The target is a DUF1579 domain-containing protein from Acidobacteriota.

Target sequence: MRRLRRTVILTTLCLSGMLWAQNAPVPLDGPKRIFHDDLLEQLAGKWRLSGTIMGRNAEHDVQAEWVLNHQFLRVHEKEIVPAKTDAVPYEAIVMIGYDNASERYVAHWMDVYGGRVSETLGYGRRAQDAVEFVFEYPDGPFRTTFRWLPDKKQWQWLMKTKNASGIWADFGSMTLFPVQ

Starting minibinder: MYRGFLEEYLSEEEFEELLDALARKYPRALASETAAIEEDAVEYFASKGLEFSDEEEATAHMYVKYALREYKPKKR

Predicted structure:
Amino acid sequence: MRRLRRTVILTTLCLSGMLWAQNAPVPLDGPKRIFHDDLLEQLAGKWRLSGTIMGRNAEHDVQAEWVLNHQFLRVHEKEIVPAKTDAVPYEAIVMIGYDNASERYVAHWMDVYGGRVSETLGYGRRAQDAVEFVFEYPDGPFRTTFRWLPDKKQWQWLMKTKNASGIWADFGSMTLFPVQ
Amino acid sequence: MYRGFLEEYLSEEEFEELLDALARKYPRALASETAAIEEDAVEYFASKGLEFSDEEEATAHMYVKYALREYKPKKR
């Protein structure tokens, strides 16, 4: 009974031959199918980010947690600034997920510069101990890499930007240290 | 104004001179203008006797791009 209803629904909804090429339905997506990734499980927790961004010292508080029924890892980072400054600290929320249809990691990057700056999703791939995302911004690609250092129990967070001639420059080079 | 490694090669006045020229020529600094902005910056560096490696040039363009976003051209 379920197969007949699924088959009829799928065949009646297809408008092209490519949609009609689907095999017997297998539930690939849904709220009960969580995003499980053993590398990104290591990122969950609280961290102190330290390093350089555009050649200046940077320190941020970072907290990563699984949200939306373990469908996304939310990475919240906030710049640590001196007390009584009137500057707006840098702050970002990065939602890391996985797109089963295209078999790619996805990152939604939202920060204090607002929607007009972060208009493009980042897509990425996993190596053994790293996930790398590329954001195809109109003024040039931006690459962000999260690399796990298993011996140190630390992360490297590396950021690069590409100029119009196709040469990558180092935008940021940081380490995440665990916080107790 | 922070200009990273360019501090070793350009005075603050020279860097502001570059930014002022770019902001006047490209008042909206459109993404489609990025290559032209970079070419003009290279021309300015050459006028100061500076020739950068490809990697140094890419880094310089990064600093110019982000500084230009915050730069307000001086009034006449």

All structures here are predictions, and every statement about binding is inferred from them, not measured.

## Mutant 1

Q: The starting design is the first reference. Its H61, in helix 4, only grazes target N163. What does H to D at position 61 do?

A: The substitution is expected to enhance affinity. D61 rests against target N163 and hydrogen-bonds to it, probably because a short carboxylate suits that amide. This mutant becomes the reference.

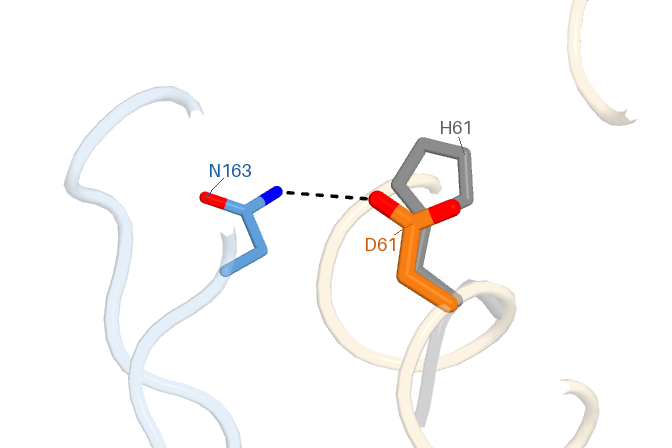
H to D at position 61 beside target N163, with the old side chain gray, the new one orange and target residues blue. Here and below, any dashes link polar atoms that lie close in one sampled model; the text goes by what most predictions agree on, which may be fewer bonds.

## Mutant 2

Q: Binder A58, in helix 4, sits against target strand residues N163 and I167. How does A to V at position 58 fare?

A: A large drop in affinity is expected. No reliable binding pose emerges, which suggests that branched valine is too big for the space alanine occupies. A58 stays.

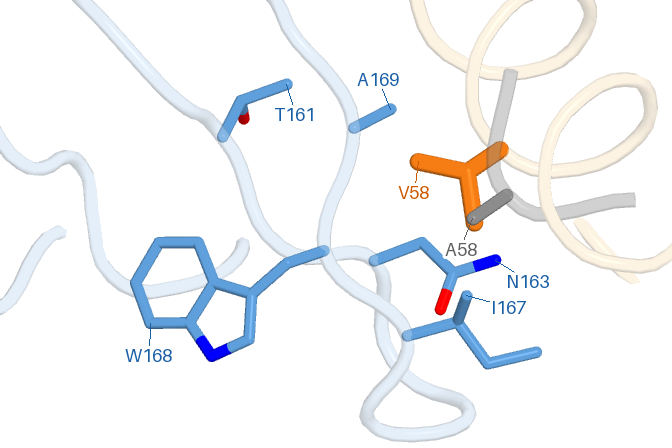
A to V at position 58, with target T161, N163, I167, W168 and A169.

## Mutant 3

Q: Binder K65, in helix 4, hydrogen-bonds to target T161. What follows from K to Y at position 65?

A: This is expected to reduce affinity sharply, so K65 remains. The binder cannot be placed with confidence; perhaps a rigid, neutral ring cannot replace a flexible, charged chain.

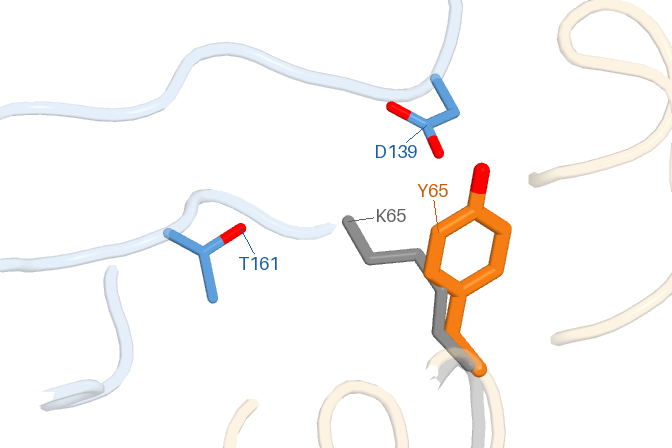
K to Y at position 65, overlaid on the reference pose, with target D139 and T161.

## Mutant 4

Q: Binder Y63, in helix 4, lies against target M54 and hydrogen-bonds to the loop backbone at M54 and G55. What about Y to L at position 63?

A: Affinity is expected to stay about the same, and the reference keeps Y63. Leucine loses those bonds and only brushes M54. Binder Y2 may compensate, gaining contact with target M54 and a hydrogen bond to the backbone of target R56.

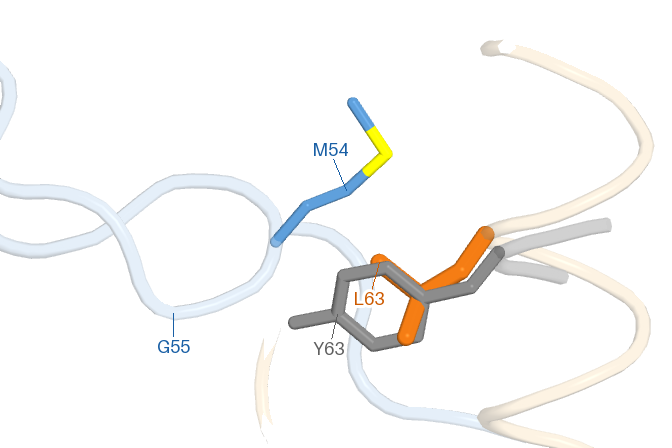
Y to L at position 63, with target M54 and G55.

## Mutant 5

Q: Binder E38, in helix 3, presses against target N163 and A164 and hydrogen-bonds to the A164 backbone. What does E to K at position 38 do?

A: It is expected to reduce affinity greatly. K38 touches target A164 and hydrogen-bonds to S165, while binder Y2 gains a bond to the backbone of target G55. These gains apparently cannot replace the lost N163 contact and A164 bond. E38 stays.

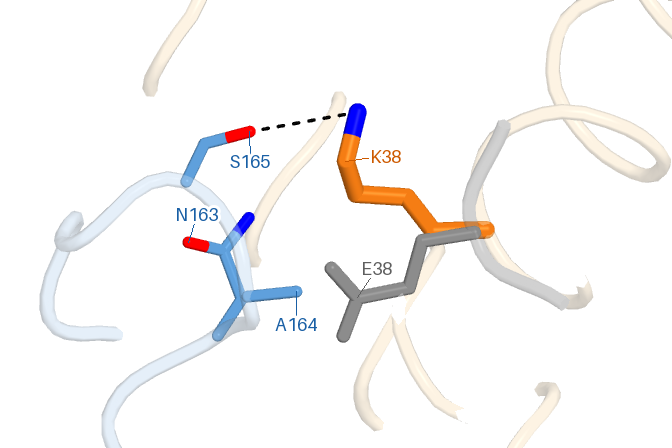
E to K at position 38, with target N163, A164 and S165.

## Mutant 6

Q: With binder E38 again meeting target N163 and A164, how does E to F at position 38 compare?

A: Much lower affinity is expected, and the reference stands. F38 contacts only target A164, and binder D61 loses its hydrogen bond to target N163. The bulky ring may disturb this polar cluster.

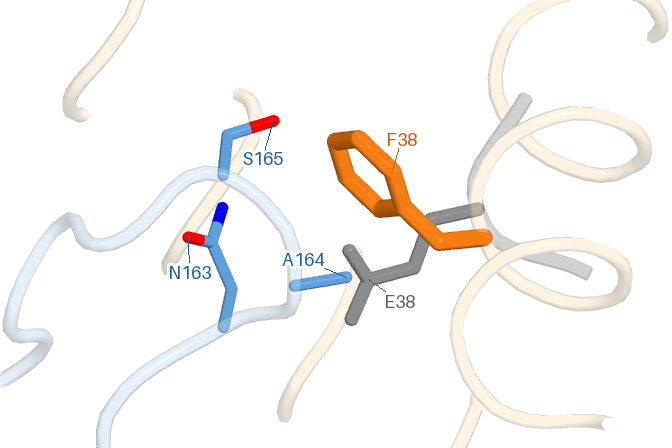
E to F at position 38, with target N163, A164 and S165.

## Mutant 7

Q: E to D at position 38 shortens the binder's acid beside target N163 and A164. What happens?

A: The substitution is expected to reduce affinity steeply. D38 keeps the bond to the target's A164 backbone but no longer nestles against either residue, so reach seems to matter even when charge is preserved. E38 is retained.

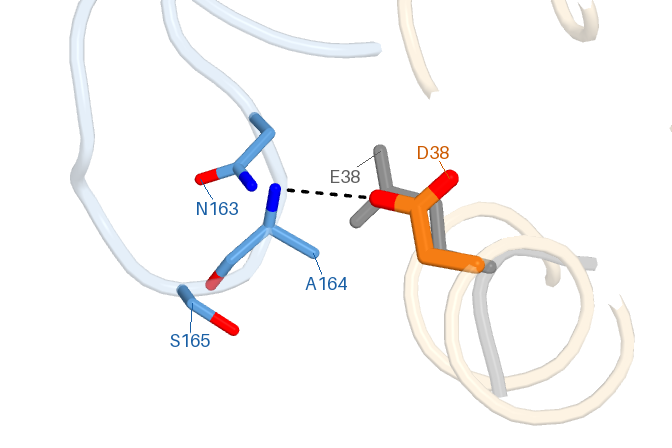
E to D at position 38, with target N163, A164 and S165.

## Mutant 8

Q: Binder M62, in helix 4, lies among target M54, T161, D170 and F171. What comes of M to Y at position 62?

A: A severe loss of affinity is expected, with no dependable pose. Flexible methionine probably fits this largely nonpolar patch in a way that a broad, stiff ring cannot. M62 stays.

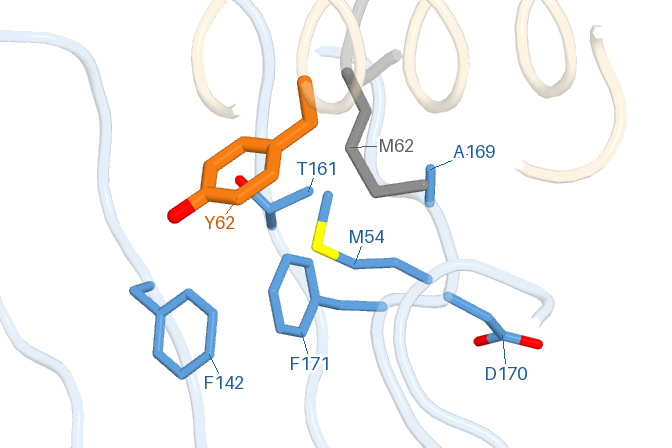
M to Y at position 62, with target M54, F142, T161, A169, D170 and F171.

## Mutant 9

Q: Binder Y2, in a loop, hydrogen-bonds to the backbone of target M54 and leans on target R56. What does Y to N at position 2 do?

A: Asparagine is expected to enhance affinity. N2 makes the same contacts, so they do not explain the gain. The reference now carries both N2 and D61.

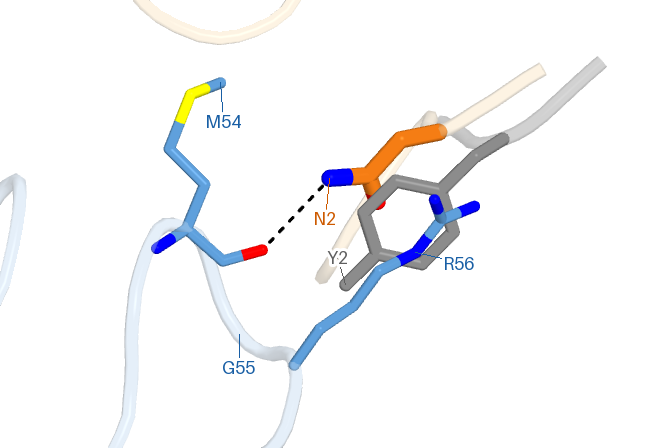
Y to N at position 2, with target M54, G55 and R56.

## Mutant 10

Q: Binder Y66, in helix 4, rests on target M54 and F171. How does Y to R at position 66 fare?

A: Affinity is expected to fall sharply, and the modelled pose becomes uncertain. A charged group is probably a poor substitute for a ring against these nonpolar residues. Y66 remains.

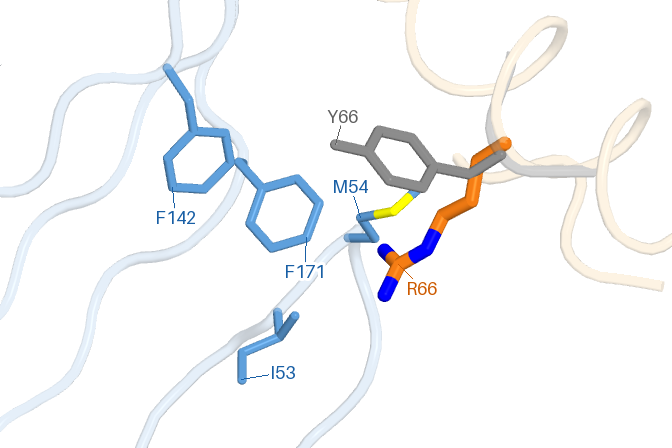
Y to R at position 66, overlaid on the reference pose, with target I53, M54, F142 and F171.

## Mutant 11

Q: Binder T34, in helix 3, scarcely reaches target D139. What follows from T to E at position 34?

A: This is expected to reduce affinity. E34 makes fuller contact with target D139, but the two negative charges likely repel each other. T34 stays.

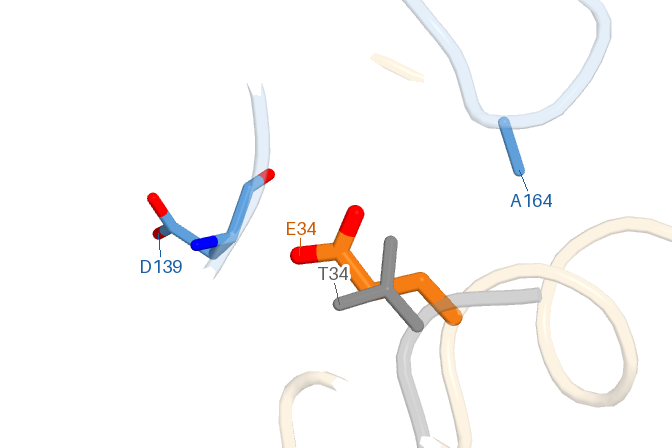
T to E at position 34, with target D139 and A164.

## Mutant 12

Q: Binder E38 contacts target N163 and A164 and bonds to the latter's backbone. What about E to M at position 38?

A: Reduced affinity is expected, so E38 is kept. Methionine preserves contact with both residues but loses the hydrogen bond. Its similar length may explain why the penalty is milder than with lysine, phenylalanine or aspartate, which all lose contact with target N163.

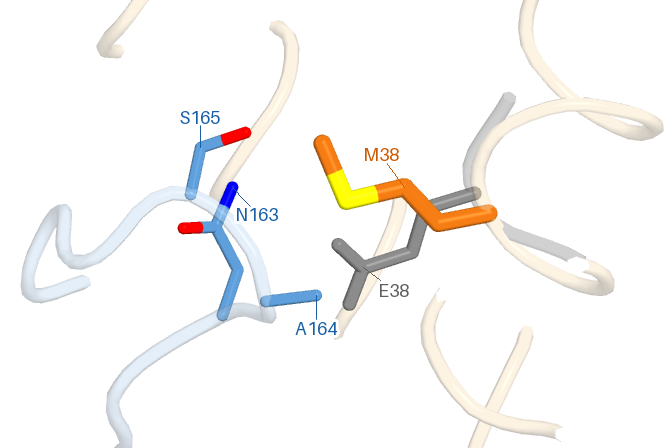
E to M at position 38, with target N163, A164 and S165.

## Mutant 13

Q: Binder A31, in helix 3, tucks against target loop residues P138 and D139. What does A to H at position 31 do?

A: Histidine is expected to reduce affinity. It keeps contact with target P138 but loses D139, perhaps because a larger side chain sits less snugly on this loop. A31 remains.

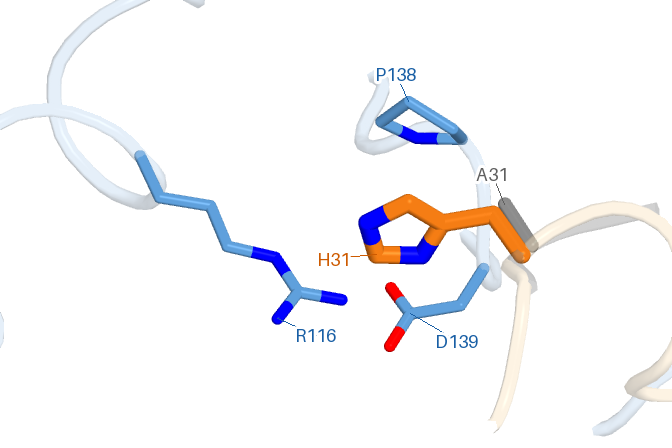
A to H at position 31, with target R116, P138 and D139.

## Mutant 14

Q: Binder Y63 touches target M54 and bonds to the backbone of M54 and G55. How does Y to E at position 63 compare?

A: A large reduction in affinity is expected, and Y63 stays. E63 hardly reaches target M54. Binder N2 and K65 lose their bonds to the target backbone at M54 and D139, respectively, though binder R69 gains contact with target R116. Since leucine is tolerated, the likely trouble is placing a charge beside M54.

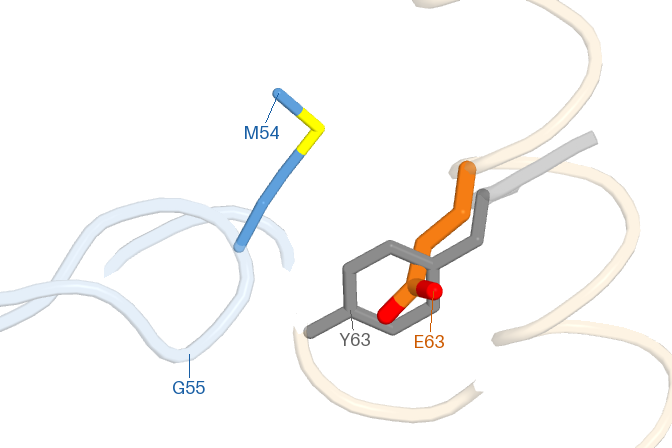
Y to E at position 63, with target M54 and G55.

## Mutant 15

Q: Binder Y66 spans target M54 and F171. What comes of Y to V at position 66?

A: The substitution is expected to reduce affinity. V66 touches only M54, and binder K65 loses its salt bridge to target D139. Valine seems suitably nonpolar but too short to reach F171. Y66 is retained.

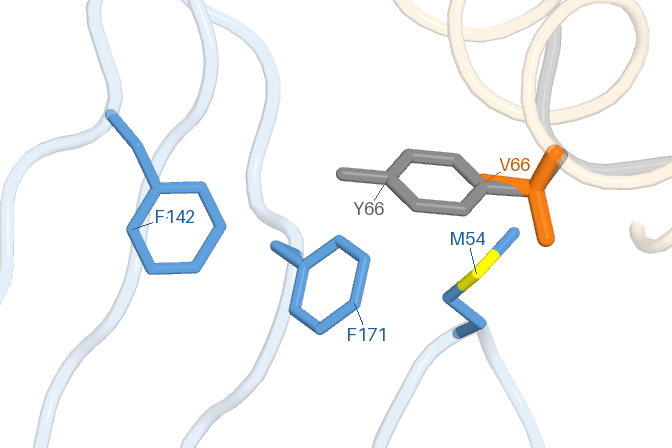
Y to V at position 66, with target M54, F142 and F171.

## Mutant 16

Q: Binder D61 touches target N163 and hydrogen-bonds to it. What happens with D to A at position 61?

A: Affinity is expected to drop greatly. A61 has no consistent contact with the target, supporting the idea that aspartate helps by engaging N163. D61 stays.

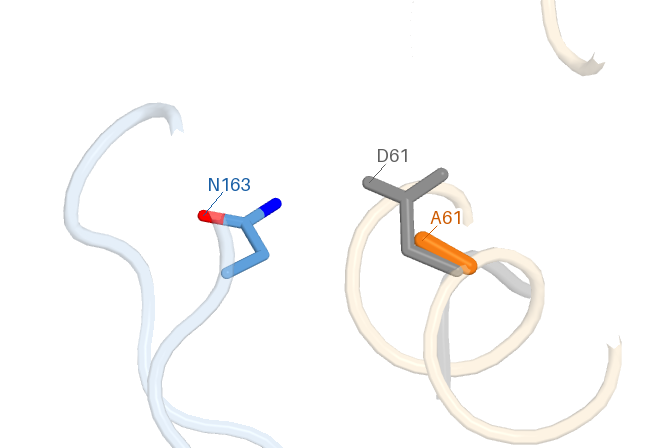
D to A at position 61, with target N163.

## Mutant 17

Q: In the current reference, binder K65 forms a salt bridge with target D139 and hydrogen-bonds to its backbone. What does K to N at position 65 do?

A: It is expected to reduce affinity severely, so K65 remains. N65 makes no lasting target contact, probably because it lacks both the reach and the charge of lysine.

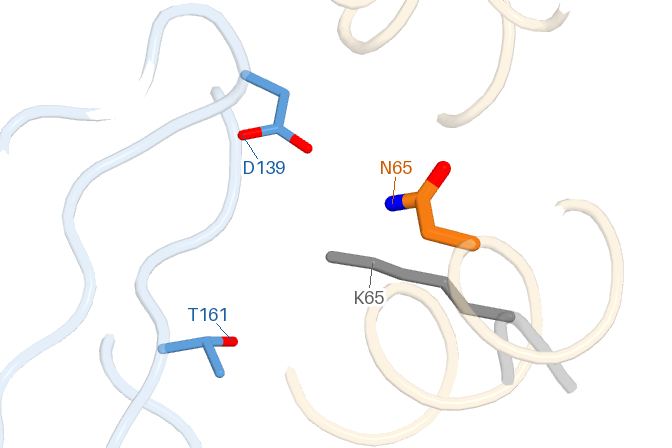
K to N at position 65, with target D139 and T161.

## What the target wants

The best design combines H to D at position 61 with Y to N at position 2. Its interface is predicted with confidence, and the pair is expected to enhance affinity greatly over the start.

Final sequence: MNRGFLEEYLSEEEFEELLDALARKYPRALASETAAIEEDAVEYFASKGLEFSDEEEATADMYVKYALREYKPKKR

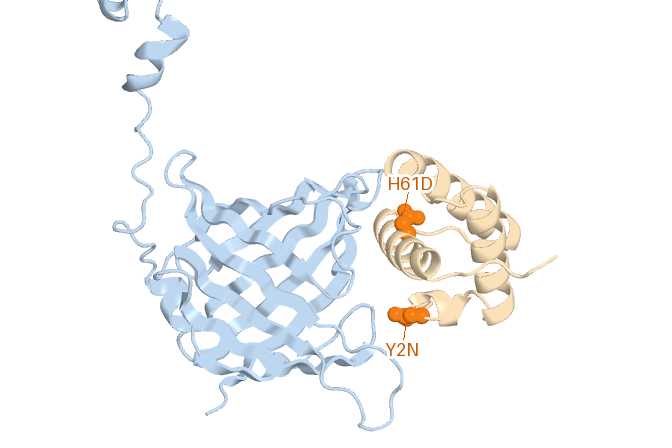
The final complex, with the target pale blue, the binder pale orange and the substituted side chains N2 and D61 as orange spheres.

The predictions favor a nonpolar core on binder helix 4, with flexible M62 and aromatic Y66 covering target M54 and F171. Nearby, binder position 63 accepts tyrosine or leucine, and position 2 does better with asparagine than tyrosine.

Around target N163 and A164, they favor a short hydrogen-bonding acid at binder position 61 and glutamate's full reach at 38. Target D139 pairs with long, positive side chains, binder K65 and R69. Binder E70 also hydrogen-bonds to target Y113, though neither R69 nor E70 is tested by substitution.

On the binder, the predictions argue against enlarging the alanines at 31 and 58, placing tyrosine at 62, adding an acid at 34 or 63, putting a charged or short side chain at 66, and giving up the polar contacts at 38, 61 and 65.